Substitutions in an antibody Fv directed at an HTH luxR-type domain-containing protein

Target, HTH luxR-type domain-containing protein: MTARPENCVDLSAVGDDDRKILNLLYAGFSDASIARRLGVGHRTVQRRVQRLMEQLRANGRVALGARAQELGLLRAMRPPYETGGHPLERTPSRNP

Starting Fv, numbered sequentially along each chain: VH: QVHLVQSGAEVKKPGASVKVSCKASGYIFTDFYMHWVRQAPGQRLEWMGWIDPEDGETRYSQKFQDRVTITRDTSASTAYMELSSLRSEDTAVYYCALPSVEEGSGSLGIWGQGTMVTVSS VL: DIVMTQSPDSLAVSLGERATINCKSSQNLTESKSGITFFAWYQQKPGQPPKLLFYWASYRASGVPDRFSGSGSGTDFTLTISSLQAEDVAVYYCHQFFNFIPTFGGGTKVEIK

Backbone model:
């Protein structure tokens, strides 16, 4: 396994808007559909997806989705009713 | 800080047209769709349409499709809504609105102050 | 178009008491894989534009007091004011943006009893 260490990626640069894009991308929406659902321009979505690929060191949309899942970024889309930490943290069950 | 500033109130006769402007500041104008929503006195909010200011693509509500034209001038960071063939029931406050950049949700978090259009015989 | 039905049309509540507003959509607004619900609540006071209260059904917009809560998914949604205050007198609107043609509910007018 040649994956880069997770700690080398600056997750603080991934904002809530980026997480919304990542969740819709993971759900299989095109950039155009993501744009219309979020009210963000289509080219702006394209630029943000490209930037996220660079930030998360992903080569392509499939890799980006996989990286987002590995890093726990997709859970931020559910209401934070189960965690004692910040909204982007995985559920406490990962501890046991 | 994001601001949407609309043109002033209008009084029109039936059959005329009205063009309301919405000047945007505090963000990159082409990054977000602009929506137009109206509200007749005592009635619900009615979505009229949106424009993608980058390429000018529009979508209109079926109710208004044959009478509304939404445009923009990117050099002026301004969107426009024109409603033709005015009737008395078009008397309403007309709003421009855009998604909140901070929430990034697709919901309409930023609204202009509204433009009262009165159509009187 | 997706029809948004609010109930009640108007509501009179004593100061400090709970106010509950319901909205039902004609279609499921929750995207099943992501869990995102494309639904919002707005407050509108006389002479003012609408103010966003909640997006994605339950996510609080900036500056919205803790006494407000939004809940629901799928087709059934609730806005609750746990302890009504004088400044909460307003009309409340639900809003869907699941598809490319957003629609609003008919509104619920909240008054002090």
């Amino acid at each position: 396994m040649t994956a880069r260490p997770e700690n080398c990626v600056d997750l603080s640069a991934v904002g809530d808007d980026d997480r919304k894009i990542l969740n819709l991308l993971y759900a299989g929406f095109s950039d155009a559909s993501i744009a219309r659902r979020l009210g963000v321009g289509h080219r702006t979505v394209q630029r943000r997806v490209q930037r996220l690929m660079e930030q998360l060191r992903a080569n392509g949309r499939v890799a980006l989705g996989a990286r987002a899942q590995e890093l726990g970024l997709l859970r931020a889309m559910r209401p934070p009713y189960e965690t004692g930490g910040h909204p982007l943290e995985r559920t406490p069950s990962r501890n046991p | 800080q994001v601001h949407l500033v609309q043109s002033g109130a209008e009084v029109k006769k039936p059959g005329a047209s009205v063009k309301v402007s919405c000047k945007a500041s505090g963000y990159i104008f082409t990054d977000f769709y602009m929506h137009w929503v109206r509200q007749a006195p005592g009635q619900r909010l009615e979505w009229m349409g949106w424009i993608d200011p980058e390429d000018g693509e529009t979508r209109y509500s079926q109710k208004f499709q044959d009478r509304v034209t939404i445009t923009r001038d990117t050099s002026a960071s301004t969107a426009y809504m024109e409603l033709s063939s005015l009737r008395s029931e078009d008397t309403a406050v007309y709003y421009c609105a855009l998604p909140s950049v901070e929430e990034g949700s697709g919901s309409l978090g930023i609204w202009g102050q509204g433009t009262m259009v009165t159509v009187s015989s | 178009d997706i029809v948004m039905t609010q109930s009640p049309d108007s509501l009179a509540v004593s100061l400090g008491e709970r106010a509950t507003i319901n909205c039902k959509s004609s279609q499921n607004l929750t995207e099943s894989k992501s869990g995102i619900t494309f639904f919002a609540w707005y407050q509108q006071k006389p002479g003012q534009p609408p103010k966003l209260l909640f997006y994605w059904a339950s996510y609080r917009a900036s500056g919205v007091p803790d006494r407000f809560s939004g809940s629901g998914s799928g087709t059934d949604f609730t806005l609750t004011i746990s302890s009504l205050q004088a400044e909460d007198v307003a009309v409340y609107y639900c809003h869907q943006f699941f598809n490319f043609i957003p629609t609003f509910g008919g509104g619920t007018k909240v008054e002090i009893k």

All structures and effects described here were computed, and none was measured by experiment.

(1) VH G104P altered CDR-H3 of the starting Fv, which could not be placed reliably on the target. The result was a predicted gain, and this mutant became the parent sequence. VH Pro104 lay against target Asp17 and Val40, and its backbone hydrogen-bonded to Lys20. Proline probably stiffened the loop while adding nonpolar surface.

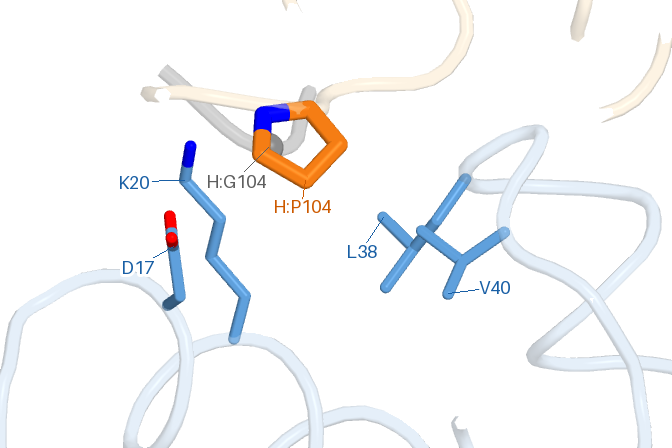
VH G104P near target Asp17, Lys20, Leu38 and Val40, with the old side chain gray, the new one orange and target residues blue. Here and below, any dashes link polar atoms that lie close in one sampled model; the text counts only contacts that most of the models share.

(2) VH W50Y (CDR-H2) and VL K33E (CDR-L1) replaced residues touching target Arg36 and Ala27, respectively. The pair was computed to be about neutral and was not kept. Although the Fv shifted, both new residues retained these partners.

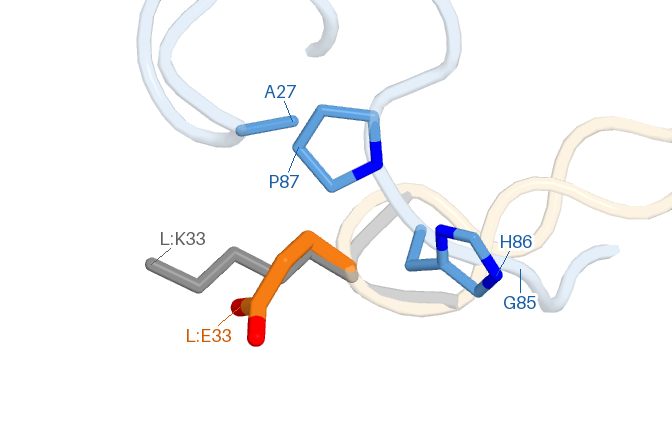
VL K33E near target Ala27, with the old binder overlaid on the new pose.

(3) VH Y33H (CDR-H1) was combined with VH G106E (CDR-H3). VH Tyr33 had contacted target Arg36 and Gly39 through Gly41, with a backbone-to-backbone hydrogen bond to Gly39; VH Gly106 had a similar bond to Leu38. A large predicted loss followed, leaving the parent sequence in place. No reliable binding mode remained. A side chain at VH 106 may have obstructed the close backbone approach, although neither substitution was tested alone.

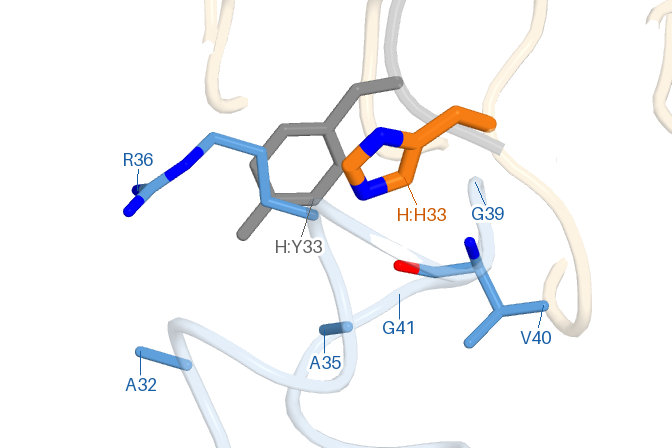
VH Y33H near target Arg36, Gly39, Val40 and Gly41.

(4) VH Y33D replaced the same tyrosine, while VL S58R (CDR-L2) replaced a serine grazing target Pro80. Little change was predicted, and neither was retained. VH Asp33 kept the backbone bond to Gly39 and formed a salt bridge with Arg36, perhaps compensating for the lost ring. VL Arg58 and Tyr59 reached target Pro79.

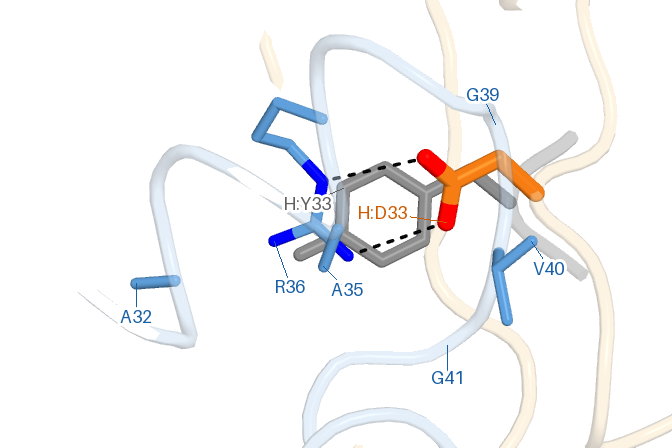
VH Y33D near target Arg36, Gly39, Val40 and Gly41.

(5) VH D52Y (CDR-H2) and VL F38W (CDR-L1) replaced residues that brushed target His42 and rested on Arg37, respectively. Together they were computed to be favorable and entered the parent sequence. In a shifted pose, VH Tyr52 met Gly41, VL Trp38 covered both Arg37 and Leu38, and VL Glu31 gained a salt bridge with Arg37. Contacts from VH to Asp17, Gly41 and Arg43 were lost elsewhere. The larger indole may have covered its site better, but the contributions could not be separated.

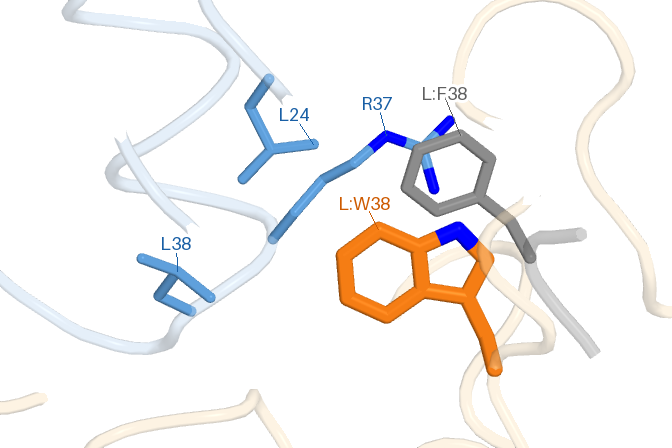
VL F38W near target Leu24, Arg37 and Leu38.

(6) VL E31W removed a glutamate that touched target Phe29 and paired with Arg37, and VL W56E removed a CDR-L2 tryptophan lying against Lys20. The mutant was computed to be strongly unfavorable and was discarded. It could not be positioned with confidence, plausibly because it lacked the salt bridge, the aromatic contact or both.

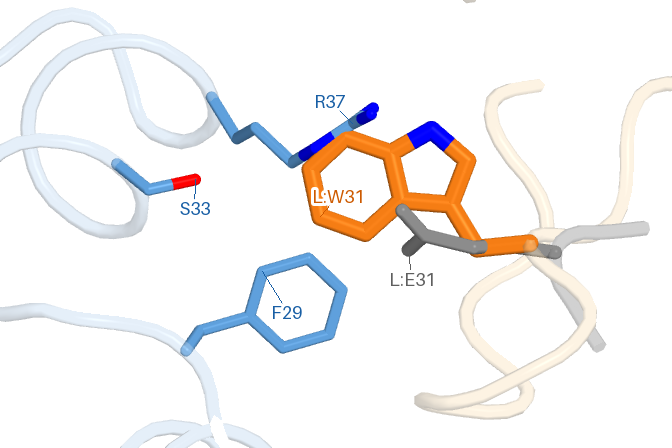
VL E31W near target Phe29 and Arg37, with the mutant overlaid on the earlier pose.

(7) VH D31P replaced a CDR-H1 aspartate that formed salt bridges with target Arg43 and Arg47, a hydrogen bond to Thr44 and a backbone bond to Gly41. The predicted loss was large, and the aspartate stayed. No dependable complex emerged. Proline offers no charge to this basic helix and may also have distorted the loop.

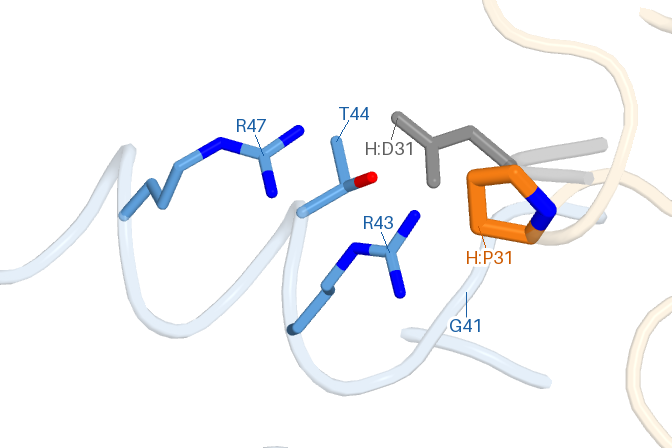
VH D31P near target Gly41, Arg43, Thr44 and Arg47, with the mutant overlaid on the earlier pose.

(8) VH F32S (CDR-H1) removed a ring resting on target Val40, and VH E103R (CDR-H3) reversed a charge at the edge of Asp17. A predicted gain made this the parent sequence. VH Ser32 hydrogen-bonded to the Gly39 backbone, while VH Arg103 only skimmed Asp17 and Arg48. New hydrogen bonds linked the VH Asp31 backbone to Thr44, the VH Glu102 backbone to Arg48, and VH Tyr52 to the His42 backbone. This polar network and the removal of a negative charge near Asp17 may both have helped.

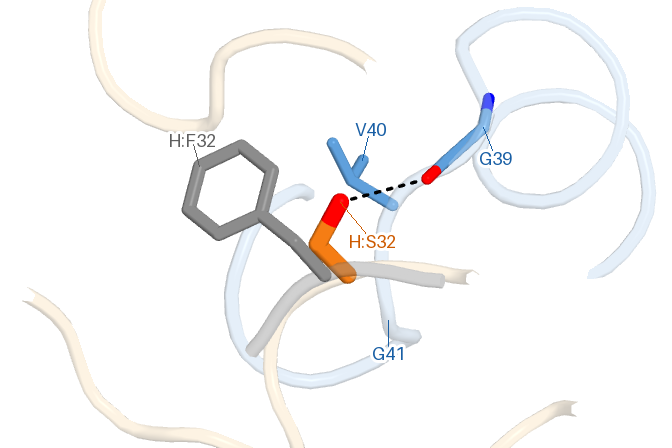
VH F32S near target Gly39, Val40 and Gly41.

(9) VH D31P was repeated in this background, where the aspartate bonded to target Gly41, Thr44 and Arg47. It was computed to be unfavorable and was dropped. Only the backbone bond to Gly41 survived at this position, and VH Ser32 and Tyr52 lost their hydrogen bonds. The aspartate thus appeared to support its neighbors as well as pair with arginine.

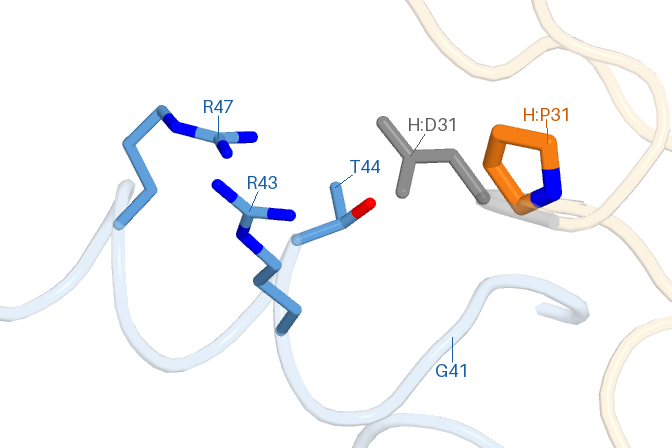
VH D31P near target Gly41, Arg43, Thr44 and Arg47.

(10) VH Y52F was paired with VH G106H. The tyrosine had touched target Gly41 and bonded to the His42 backbone, and the glycine had bonded to the Leu38 backbone. The mutant suffered a large predicted loss and was set aside. As in mutant 3, no reliable placement was found, again suggesting little room at VH 106.

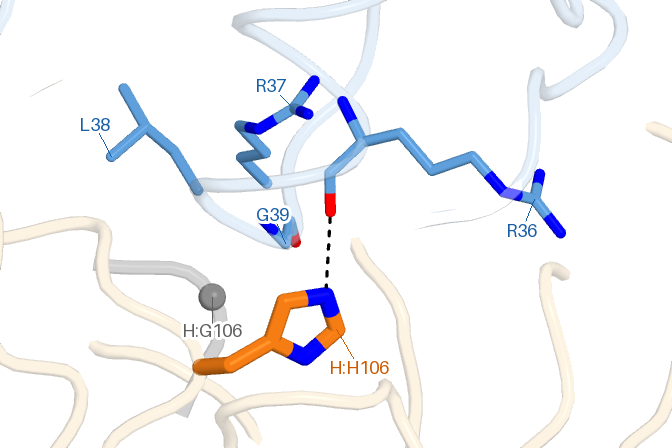
VH G106H near target Arg36, Arg37, Leu38 and Gly39.

(11) VH Y52F was next combined with VH S100N, at a CDR-H3 serine marginally touching target Val40. The computed effect was negligible, and the parent sequence stood. VH Phe52 kept Gly41 without the His42 bond, VH Asn100 had no steady partner, and VL Trp56 lost Asp16. The hydroxyl seemed dispensable, pointing to G106H as the likelier cause of the preceding loss.

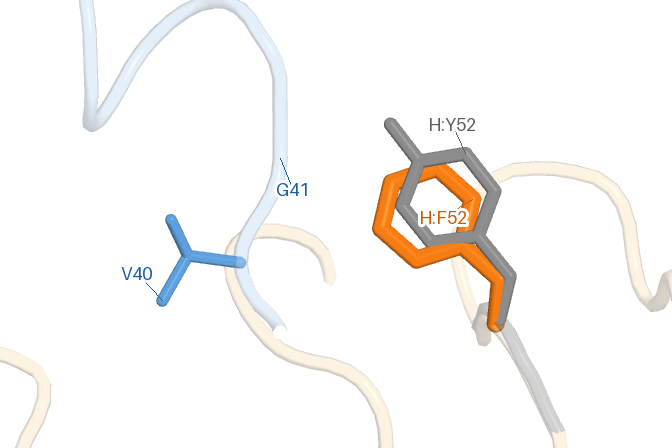
VH Y52F near target Val40 and Gly41, with the old binder overlaid on the new pose.

(12) VL S34A altered a CDR-L1 serine lying against target Leu24. It brought neither a predicted gain nor a loss and was not adopted. Alanine kept the contact, although VL Lys33 lost target Phe29. A small side chain apparently sufficed.

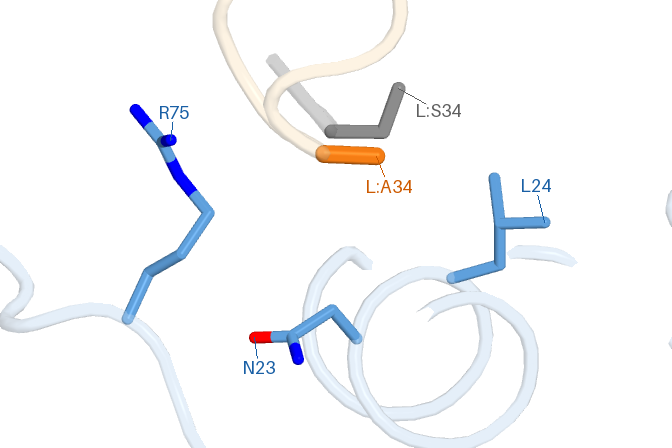
VL S34A near target Asn23, Leu24 and Arg75.

(13) VL S34E placed an acid at the same Leu24 contact. It was computed to be unfavorable, so serine remained. The glutamate met target Asn23 instead, and VL Lys33 again lost Phe29. Since alanine shared the latter change, the likelier cause was a long, charged side chain that suited leucine poorly.

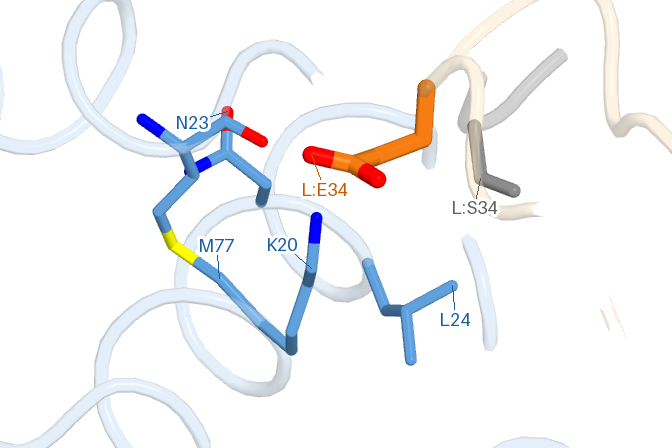
VL S34E near target Asn23 and Leu24, with the old binder overlaid on the new pose.

(14) VH Y52N removed the tyrosine contacting target Gly41 and the His42 backbone. It yielded a predicted gain and was carried forward. VH Asn52 made no persistent contact, but VH Glu54 took over both interactions. The VH Asp31 side chain bonded to Thr44, while VH Pro104 lost Val40. Removing the ring may have let neighboring residues settle more favorably.

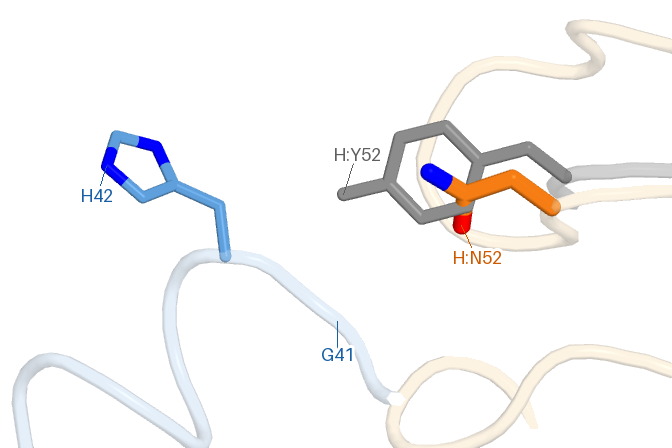
VH Y52N near target Gly41 and His42.

(15) VH E54D shortened that CDR-H2 glutamate, which touched target Gly41 and His42 and bonded to the His42 and Arg43 backbones. The substitution was computed to be roughly neutral and was not kept. VH Asp54 had no steady contact, and the VH Asp31 side-chain bond to Thr44 disappeared. The contacts did not explain this tolerance, which weakened the case that these bonds drove the preceding gain.

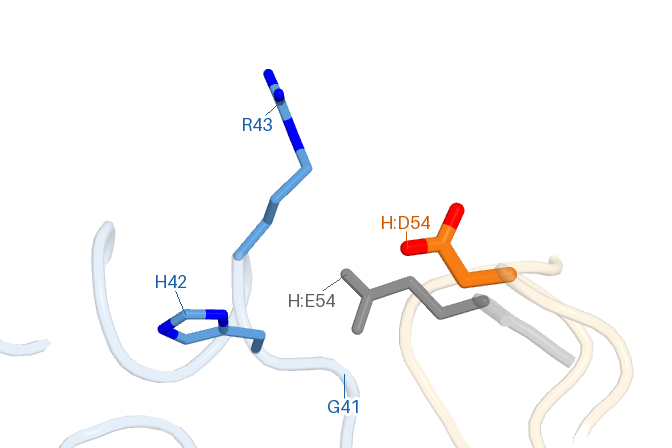
VH E54D near target Gly41, His42 and Arg43.

(16) VL F100W enlarged a CDR-L3 ring resting on target Arg36 and Arg37. No appreciable change was predicted, and phenylalanine stayed. Tryptophan touched only Arg36, so its extra bulk apparently added little.

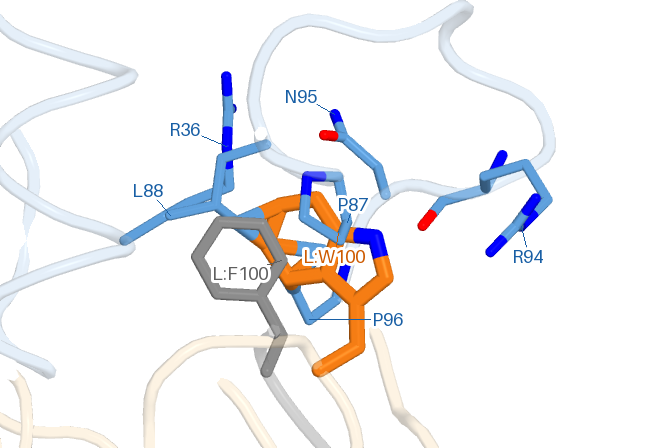
VL F100W near target Arg36, with the old binder overlaid on the new pose.

(17) VL F100V put a smaller residue against the same arginines. This too was computed to be neutral and was passed over. Valine kept only Arg36, and VH Arg59 no longer sat close to that like charge. The position appeared tolerant of different nonpolar sizes.

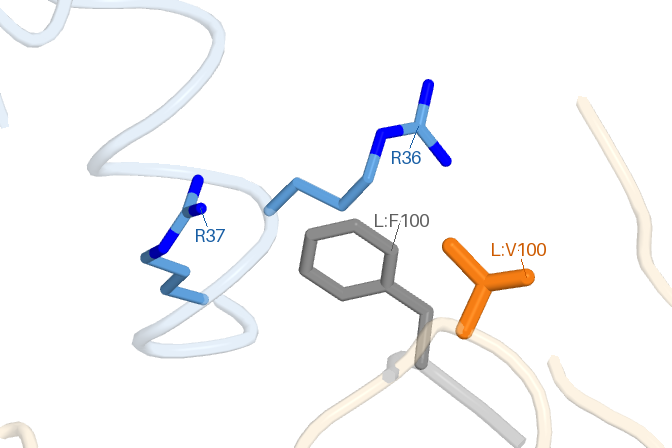
VL F100V near target Arg36 and Arg37.

(18) VH R103E restored the original glutamate where the arginine had by now formed a salt bridge with target Asp17. The reversion gave a predicted loss, and arginine was retained. VH Glu103 only grazed Asp17 and Lys20, and the Fv shifted. VL gained contacts with Lys20 and Ala27, but VH lost hydrogen bonds to Gly39, Thr44 and Arg48. Charge complementarity with Asp17 probably helped hold VH in place.

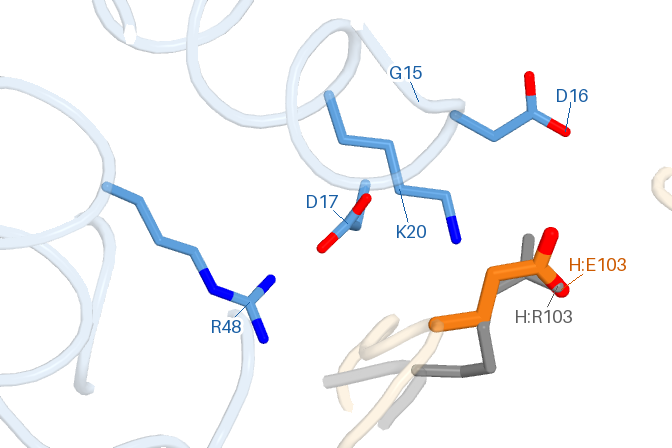
VH R103E near target Asp16, Asp17, Lys20 and Arg48.

Mutant 14 was the best design, carrying VH F32S, Y52N, E103R and G104P with VL F38W. It showed a large predicted gain over the starting Fv, with moderate confidence in the modelled interface.

Final Fv: VH: QVHLVQSGAEVKKPGASVKVSCKASGYIFTDSYMHWVRQAPGQRLEWMGWINPEDGETRYSQKFQDRVTITRDTSASTAYMELSSLRSEDTAVYYCALPSVERPSGSLGIWGQGTMVTVSS VL: DIVMTQSPDSLAVSLGERATINCKSSQNLTESKSGITWFAWYQQKPGQPPKLLFYWASYRASGVPDRFSGSGSGTDFTLTISSLQAEDVAVYYCHQFFNFIPTFGGGTKVEIK

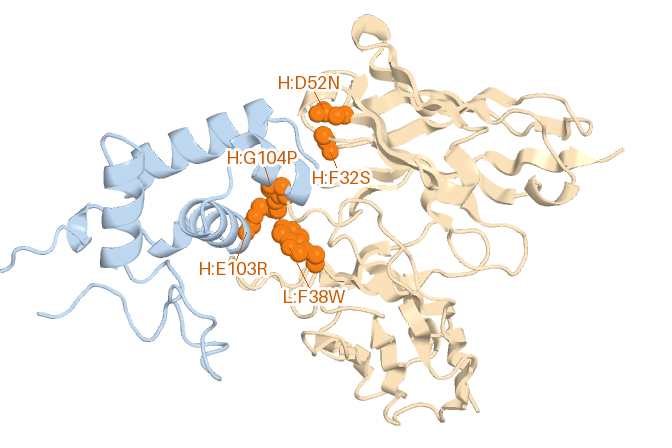
The final complex, with the target pale blue, the Fv pale orange and side chains differing from the start as orange spheres.

Overall, the predictions favored a close backbone fit along target Leu38 to Gly41, made by VH residues 31, 33 and 106, with matched charges on either side. Single substitutions supported aspartate at VH 31 facing Thr44 and Arg47, arginine at VH 103 facing Asp17, and proline at VH 104. They also favored asparagine over tyrosine at VH 52 and a small residue at VL 34 against Leu24. Paired substitutions suggested, less directly, glycine at VH 106, serine at VH 32, glutamate at VL 31 for Arg37, and tryptophans at VL 38 and 56 over Arg37, Leu38 and Lys20. VH 54 and VL 100 tolerated the alternatives tried. The predictions argued against proline at VH 31, glutamate at VH 103 or VL 34, bulky side chains at VH 106, and replacing VL Glu31 and Trp56 together.